The target was a MarR family transcriptional regulator.

Target sequence: MEFVVKRVYEQPDPDDGYRALVDRLWPRGMRKDKAAIDEWAKDLAPSAELRSWYHQDLDARREEFAARYREELSASEAVEDFLRRTGGQERVTLLYAARDTQHNHALVLRDVLQEAAAKG

Starting nanobody, numbered sequentially along the chain: EVQLVESGGGLVQPGGSLTLSCAASGSVSSIYLMAWYRQAPGKKRELVAGIFRRGLIFYMDSVKGRFTISRDNAKNSVYLQMNSLRAEDTAVYYCAADVKRGKTMTEYWGQGTLVTVSS

Predicted complex (target, then binder):
Amino acid sequence: MEFVVKRVYEQPDPDDGYRALVDRLWPRGMRKDKAAIDEWAKDLAPSAELRSWYHQDLDARREEFAARYREELSASEAVEDFLRRTGGQERVTLLYAARDTQHNHALVLRDVLQEAAAKG
Amino acid sequence: EVQLVESGGGLVQPGGSLTLSCAASGSVSSIYLMAWYRQAPGKKRELVAGIFRRGLIFYMDSVKGRFTISRDNAKNSVYLQMNSLRAEDTAVYYCAADVKRGKTMTEYWGQGTLVTVSS
């Protein structure tokens, strides 16, 4: 099983496989009937508190955000539950709205999911 | 209220070692994360390493493999073992504790301890 990331605003592709939105809030300007989302996995998104803390100083907090987000994920059963729900899929595409494609929570989540799937 | 007291700073030669200590007192049961930061002259304060209450440990890339963070829960203390020290590790090192109460996070800081790496 492969986990990849993609901006939710990019056109859906049949090769995306299982499409899971991993944001806490619905993407601005995205119609639900156009999104082609199989699951809105809010439980995998950073908490509202962590998101607010990070956005106070994005550049300074980038590395610490990744560590805090990993801690939230490790303290929750959401990762294990998601792996069970997606166990039959060949590809899972994690959809996110953030404009920064190189520094976003979906990349951290992809690594966490890949690590957890490898152990299982 | 959480109070943090650092100790263990000093002068050390390049390649040397130091152990920093941070003792926490007060409302310590609410501490979510204890972390070490450092600030070199003219630079912004930067994260070094941390340990979450549940035991997850992280290091910034600049110190990974050289520094080790550990904890003694009985003493409410966190330690930073610094090995293979370099001139660029010279800084004031601060202990910080994040206290989580419900959805509110409050940061507490120690006064800092100076580490100088010089020949």

Every effect described here rests on a model's scoring of a predicted interface, so structures and outcomes alike were computed rather than measured.

## Variant 1: M105I

The change M105I, in the binder's CDR3, was predicted to be deleterious relative to the starting design. M105 had only grazed target R68, yet with isoleucine the binder could not be placed reliably on the target. So slight a contact did not explain the loss, although a side chain branched at its beta carbon may have suited the loop less well than flexible methionine. The starting design remained the current lead.

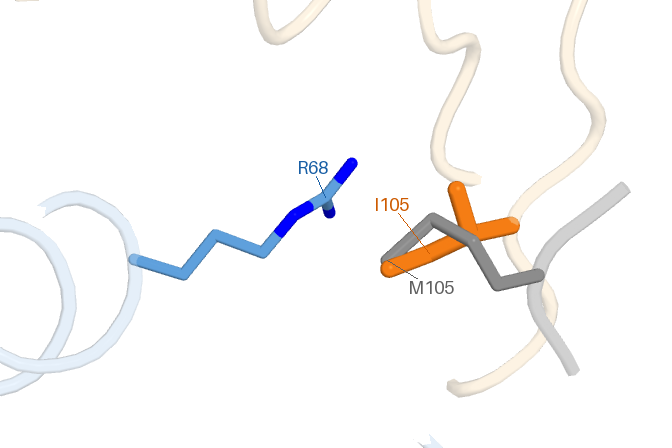
Binder change M105I beside target R68, with the old side chain in gray, the new one in orange and the target in blue. Each close-up shows one of several predicted models, with close polar atoms joined by dashes; some don't hold up in repeat predictions, and the text doesn't count them.

## Variant 2: F58D

Predicted affinity was lower with F58D in CDR2, and the change was dropped. The phenylalanine ring had rested against target A67, whose methyl group offers a small nonpolar patch on a helix. The variant gave no dependable binding geometry. Aspartate would probably cover that patch poorly, and it would bring negative charge toward an already acidic stretch of the target.

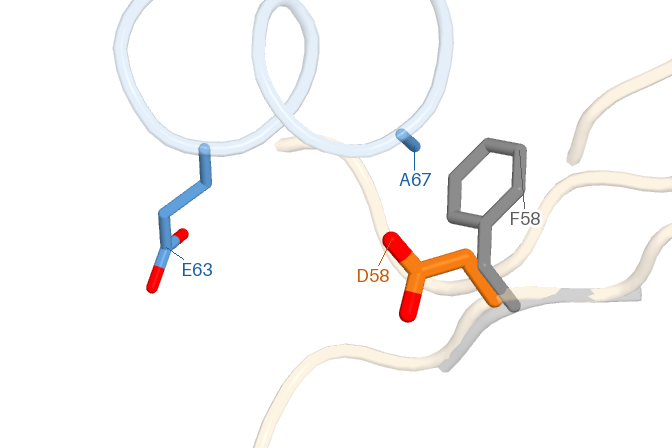
F58D laid onto the earlier design's pose, with target E63 and A67.

## Variant 3: L56M

With L56M, also in CDR2, predicted binding was improved, and this variant became the current lead. Leucine had packed against target R70 and E71, and methionine kept the same partners. Both target residues carry their charges at the ends of aliphatic stems, against which a nonpolar group can lie. An unbranched, more flexible side chain may have followed those stems more closely, though no new contact accounted for the gain.

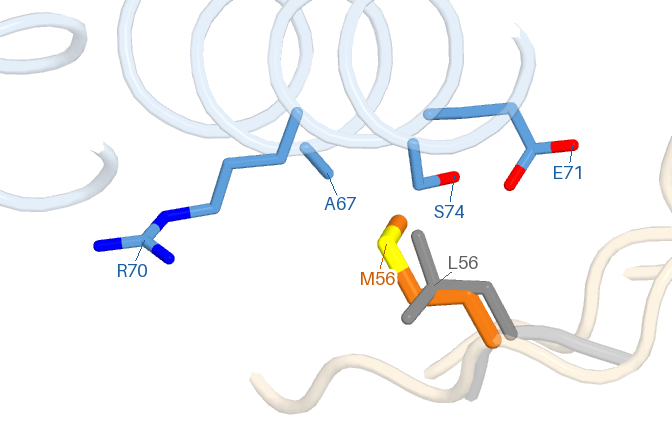
L56M with target A67, R70, E71 and S74.

## Variant 4: L33E

The CDR1 variant L33E was far inferior to the current lead by the score. L33 had made only glancing contact with target E64 and R68, and the glutamate variant had no reliable pose. A carboxylate here might have paired with R68, but it would also have approached E64 and could have lost some of its hydration. Those costs plausibly dominated, and leucine was kept.

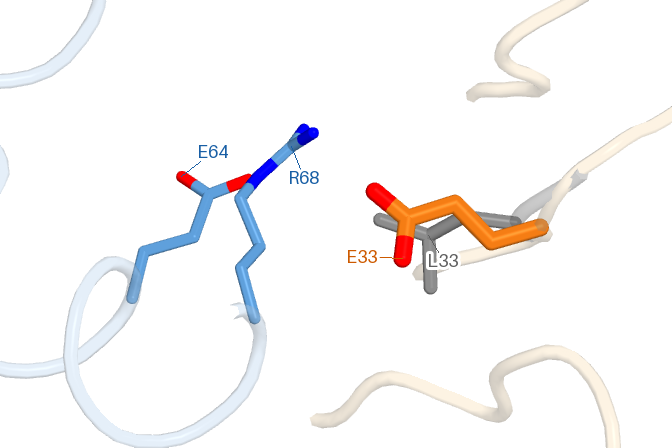
L33E superimposed on the earlier design's pose, with target E64 and R68.

## Variant 5: Y32K

Y32K, at the neighboring CDR1 position, greatly reduced predicted binding. In the current lead, the tyrosine lay at the edge of contact with target R68 and E71. With lysine, the arrangement of the complex became uncertain. Any attraction to E71 may have been outweighed by repulsion from R68 or by loss of the aromatic ring, which can sit beside either charge. Y32 stayed.

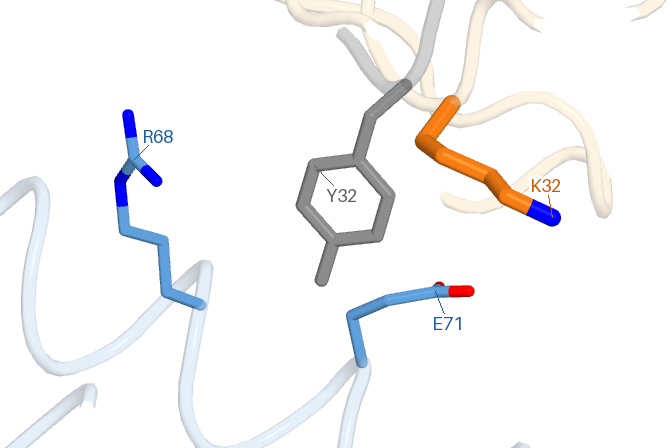
Y32K with target R68 and E71.

## Variant 6: F58I

The change F58I was predicted to be strongly deleterious and was not retained. It removed the ring that lay on target A67 and left no trustworthy model of the complex. Since isoleucine is also nonpolar, yet fared badly just as aspartate had, hydrophobicity alone appeared insufficient here. The flat shape and reach of phenylalanine probably mattered as well.

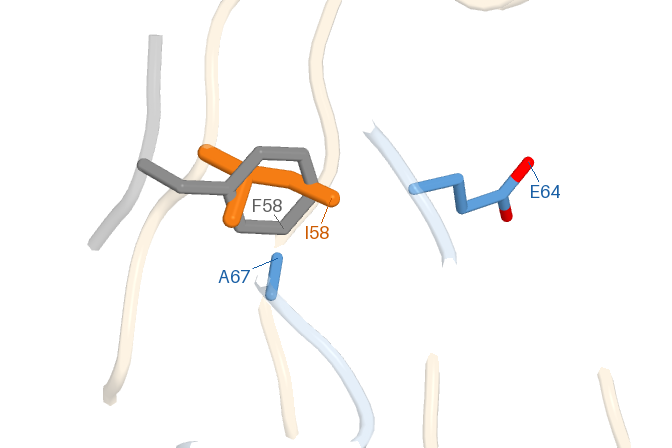
F58I with target E64 and A67.

## Variant 7: R54N

Predicted affinity was much lower after R54N in CDR2. The arginine had formed a salt bridge with target E71, made hydrogen bonds to the side chain and backbone of S74, and packed against A75. Asparagine can form hydrogen bonds, but it is neutral and much shorter, so it was unlikely to span the same partners. The variant could not be positioned with confidence, and R54 was kept.

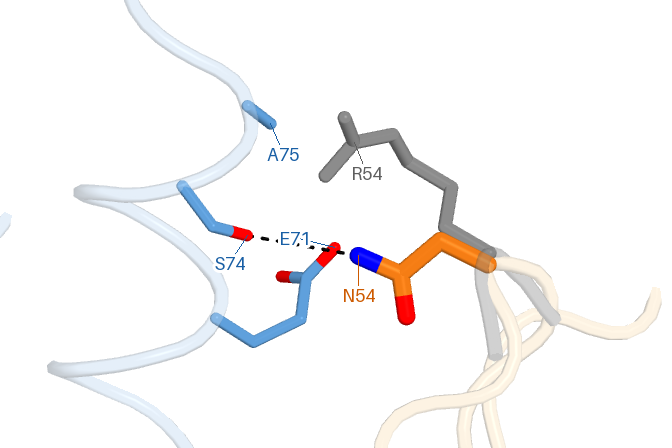
R54N with target E71, S74 and A75.

## Variant 8: F52L

F52L, in CDR2, gave a variant far inferior by the score, and the current lead stood. F52 had lain across target A67, R68 and E71, which are neighbors on one face of a helix. No convincing pose emerged with leucine. A broad ring can cover an alanine methyl group and the stems of adjacent charged residues at once, which the smaller, branched side chain presumably could not do.

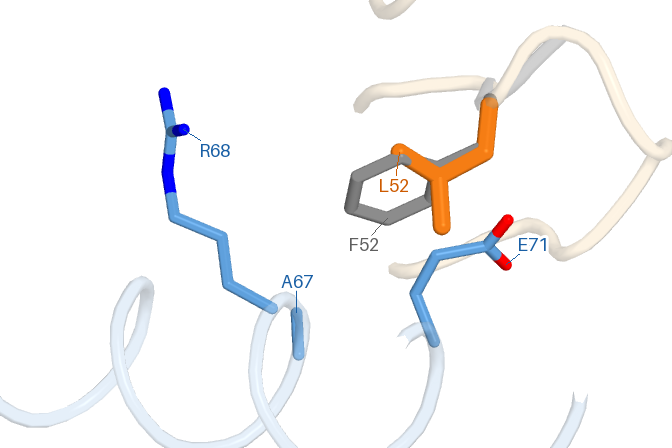
F52L laid onto the earlier design's pose, with target A67, R68 and E71.

## Variant 9: D98G

Predicted binding was greatly improved by D98G in CDR3. The aspartate had formed a salt bridge with target R68 while sitting close to the like charge of target E64. Glycine only brushed R68, but contacts developed around it: binder Y32 now packed against R68 and hydrogen bonded to it, and binder L33 packed against E64. Farther away, binder R54 lost its hydrogen bond to the backbone of target S74, and binder D61 was no longer close to the like charge of target E63.

Removing the aspartate probably relieved repulsion and let CDR1 settle against the helix, benefits that apparently exceeded the value of the salt bridge. The current lead now carried L56M+D98G.

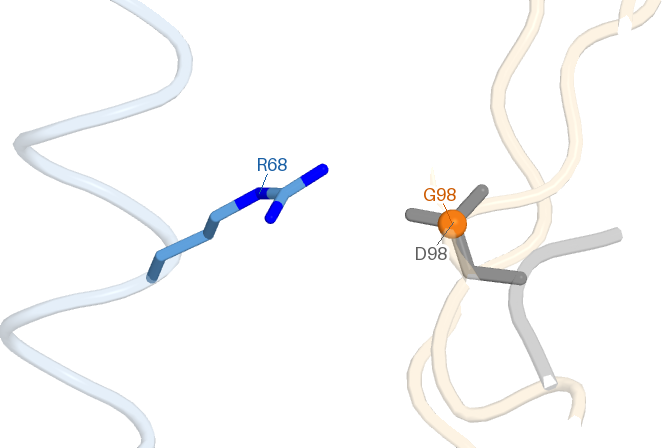
D98G with target R68.

## Variant 10: M105I

On this new background, M105I was predicted to be strongly deleterious and was discarded. M105 now packed against target E49, L50 and W53, and isoleucine reached the same residues, so the identity of the partners did not explain the result. The fit may have differed: methionine can bend along a surface, and its polarizable sulfur often interacts well with aromatic rings such as that of tryptophan.

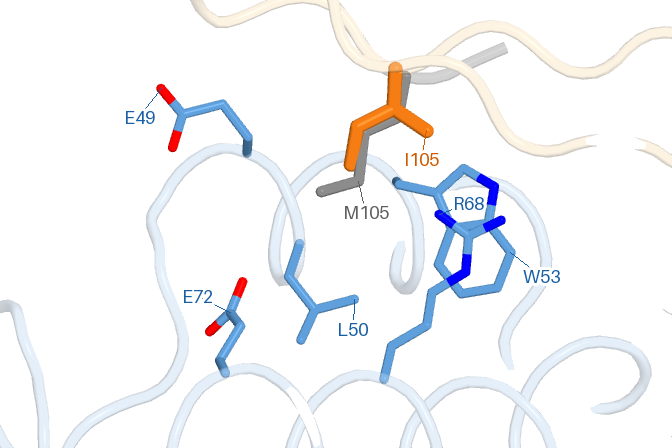
M105I with target E49, L50, W53, R68 and E72.

## Variant 11: G98S+M105I

The CDR3 pair G98S+M105I had lower predicted affinity than the current lead, and neither change was carried forward. Serine added a hydrogen bond to target R68, while I105 kept contact with target W53 but not with E49 or L50. Binder Y32, L33 and L47 also lost their packing against target R68, E64 and E63, respectively.

The loss was smaller than with M105I alone, which suggested that serine partly compensated when isoleucine was present. Its effect alongside M105 was not tested.

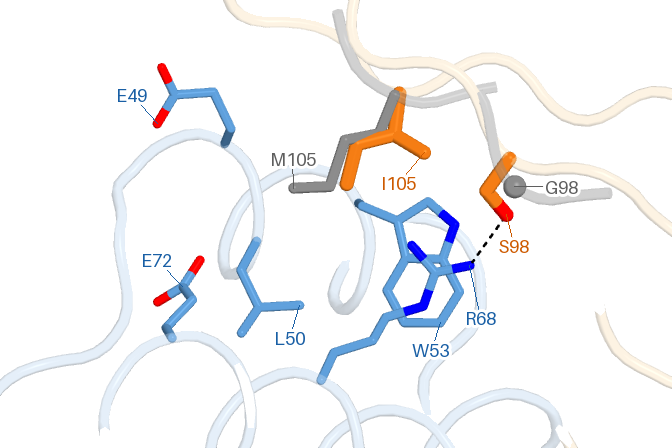
G98S+M105I with target E49, L50, W53, R68 and E72.

## Variant 12: K103G+E107D

The variant K103G+E107D, with both changes in CDR3, was far superior by the score. K103 had packed against target E49, which glycine scarcely reached. E107 had lain against target W53 and formed a salt bridge with R68, close to the like charge of E64. Aspartate preserved all of this while adding a hydrogen bond to W53 and a salt bridge with target R61.

The shorter side chain seemed to place its carboxylate better between the target arginines, while glycine may have eased the turn of the loop. Neither change was tested alone, so the credit could not be divided. Both joined L56M and D98G in the current lead.

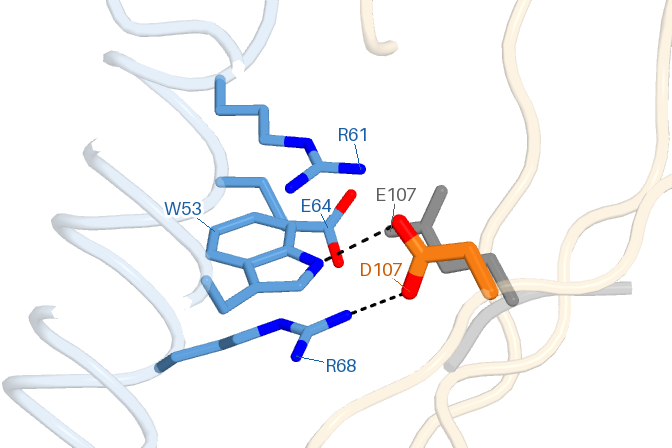
E107D with target W53, R61, E64 and R68.

## Variant 13: M56H

In CDR2, M56H was predicted to be roughly neutral. Methionine had packed against target R70 and E71. Histidine gave up R70, stayed against E71 and formed a hydrogen bond to it. The polar interaction may have offset the lost packing, which suggested that this position could engage the helix in more than one way. The current lead kept M56.

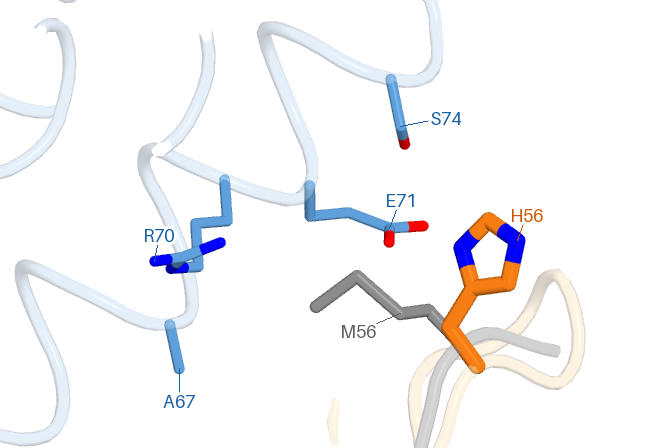
M56H with target A67, R70, E71 and S74.

## Variant 14: F58W

Predicted binding was reduced with F58W. Tryptophan rested on target A67 as phenylalanine had, and its larger ring system found no additional partner. The contacts gave no clear cause for the decline, though the extra bulk may have fitted less comfortably. Phenylalanine was retained, having now been preferred to an acidic, a branched aliphatic and a larger aromatic residue.

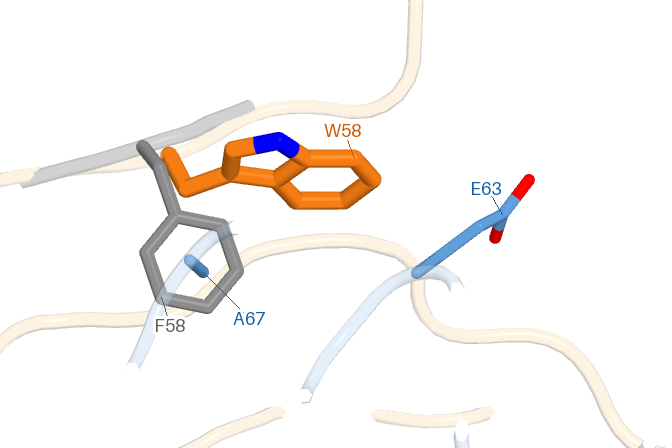
F58W with target E63 and A67.

## Variant 15: D107Y

With D107Y in CDR3, predicted affinity was much lower, and the change was rejected. Tyrosine packed against target E64 and hydrogen bonded to it, but the aspartate's salt bridges with R61 and R68 and its contacts with W53 were gone. Binder Y32 lost its hydrogen bond and packing with R68, and binder L33 also lost its packing there, although binder M105 gained some.

Removing a negative charge near E64 was therefore not a general remedy. At this position, the carboxylate's partners apparently more than repaid the repulsion.

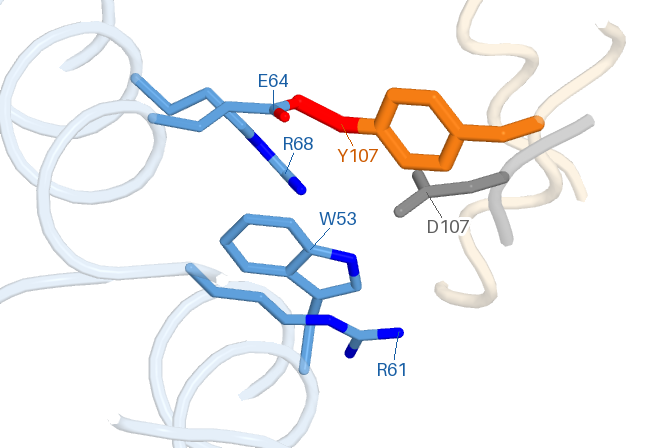
D107Y with target W53, R61, E64 and R68.

## Variant 16: D107S

D107S was predicted to be highly deleterious, so aspartate stayed. The serine variant yielded no reliable pose. A small hydroxyl side chain can form hydrogen bonds but cannot replace salt bridges to target R61 and R68. Because small and large neutral residues both fared poorly, loss of the carboxylate was a likelier common cause than crowding.

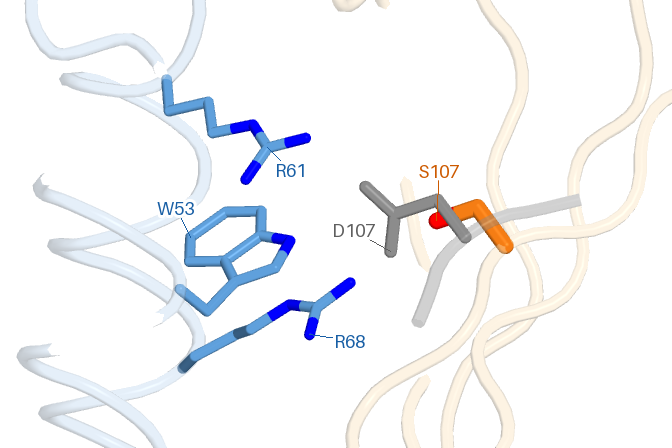
D107S with target W53, R61 and R68.

## Variant 17: M105I

Made on the current lead with G103 and D107 in place, the M105I variant was inferior by the score and was set aside. Methionine and isoleucine again both packed against target E49, L50 and W53, leaving the difference unexplained by contacts alone. The preference for methionine held on every background tested, which pointed to its length or flexibility as the useful property.

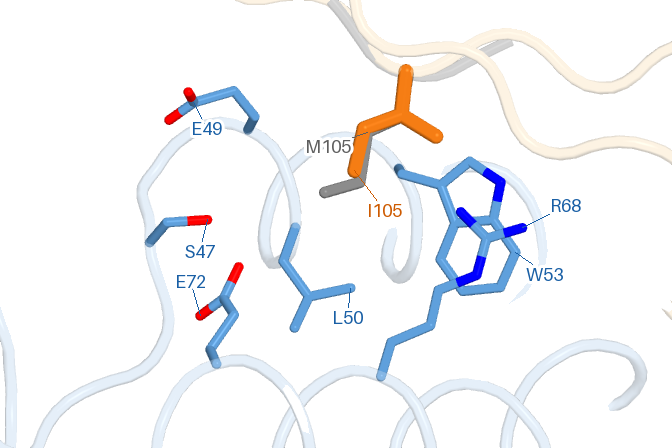
M105I with target S47, E49, L50, W53, R68 and E72.

## The resulting design

The best design overall carried L56M+D98G+K103G+E107D. Its predicted affinity was much higher than that of the starting nanobody, and its interface was modelled with confidence.

Final sequence: EVQLVESGGGLVQPGGSLTLSCAASGSVSSIYLMAWYRQAPGKKRELVAGIFRRGMIFYMDSVKGRFTISRDNAKNSVYLQMNSLRAEDTAVYYCAAGVKRGGTMTDYWGQGTLVTVSS

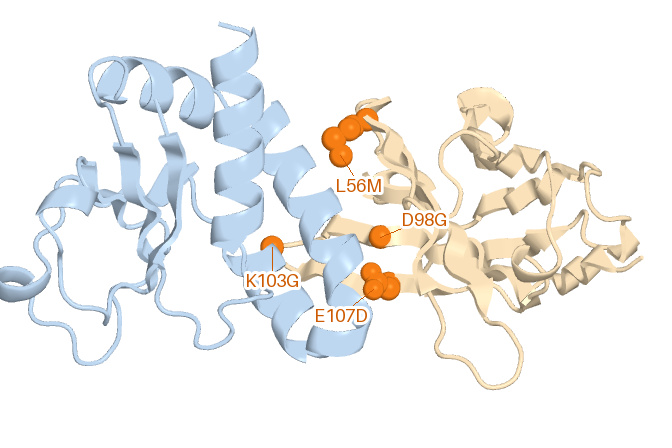
The whole final complex, with the target in pale blue, the binder in pale orange and the side chains that differ from the start as orange spheres.

## What the predictions favored

Along the target helix from E63 to A75, the predictions favored aromatic and nonpolar side chains laid over a largely charged surface. Phenylalanine was preferred at binder position 52, across target A67, R68 and E71, and at position 58, on A67. Binder Y32 and L33 flanked target R68, and binder R54 supplied a long, positive side chain for target E71, S74 and A75. Position 56 accepted methionine or histidine about equally. The binder's framework residues Y37, L47 and M60 met the target's E63 and E64 patch but were never varied.

In CDR3, the predictions favored flexible methionine at 105, against target E49, L50 and W53, and aspartate at 107, linking W53, R61 and R68. Glycine was much preferred to aspartate at 98. Glycine at 103 belonged to the best design, but its own contribution remained unknown.

The changes to avoid, by these predictions, were lysine at 32, glutamate at 33, a short neutral residue at 54, isoleucine at 105, loss of the carboxylate at 107, and reshaping of the rings at 52 and 58. Charge appeared to help only where its surroundings suited it: an acid near target E64 was favored at binder position 107, where it reached both arginines and the tryptophan, and disfavored at 98, where it paired with R68 alone.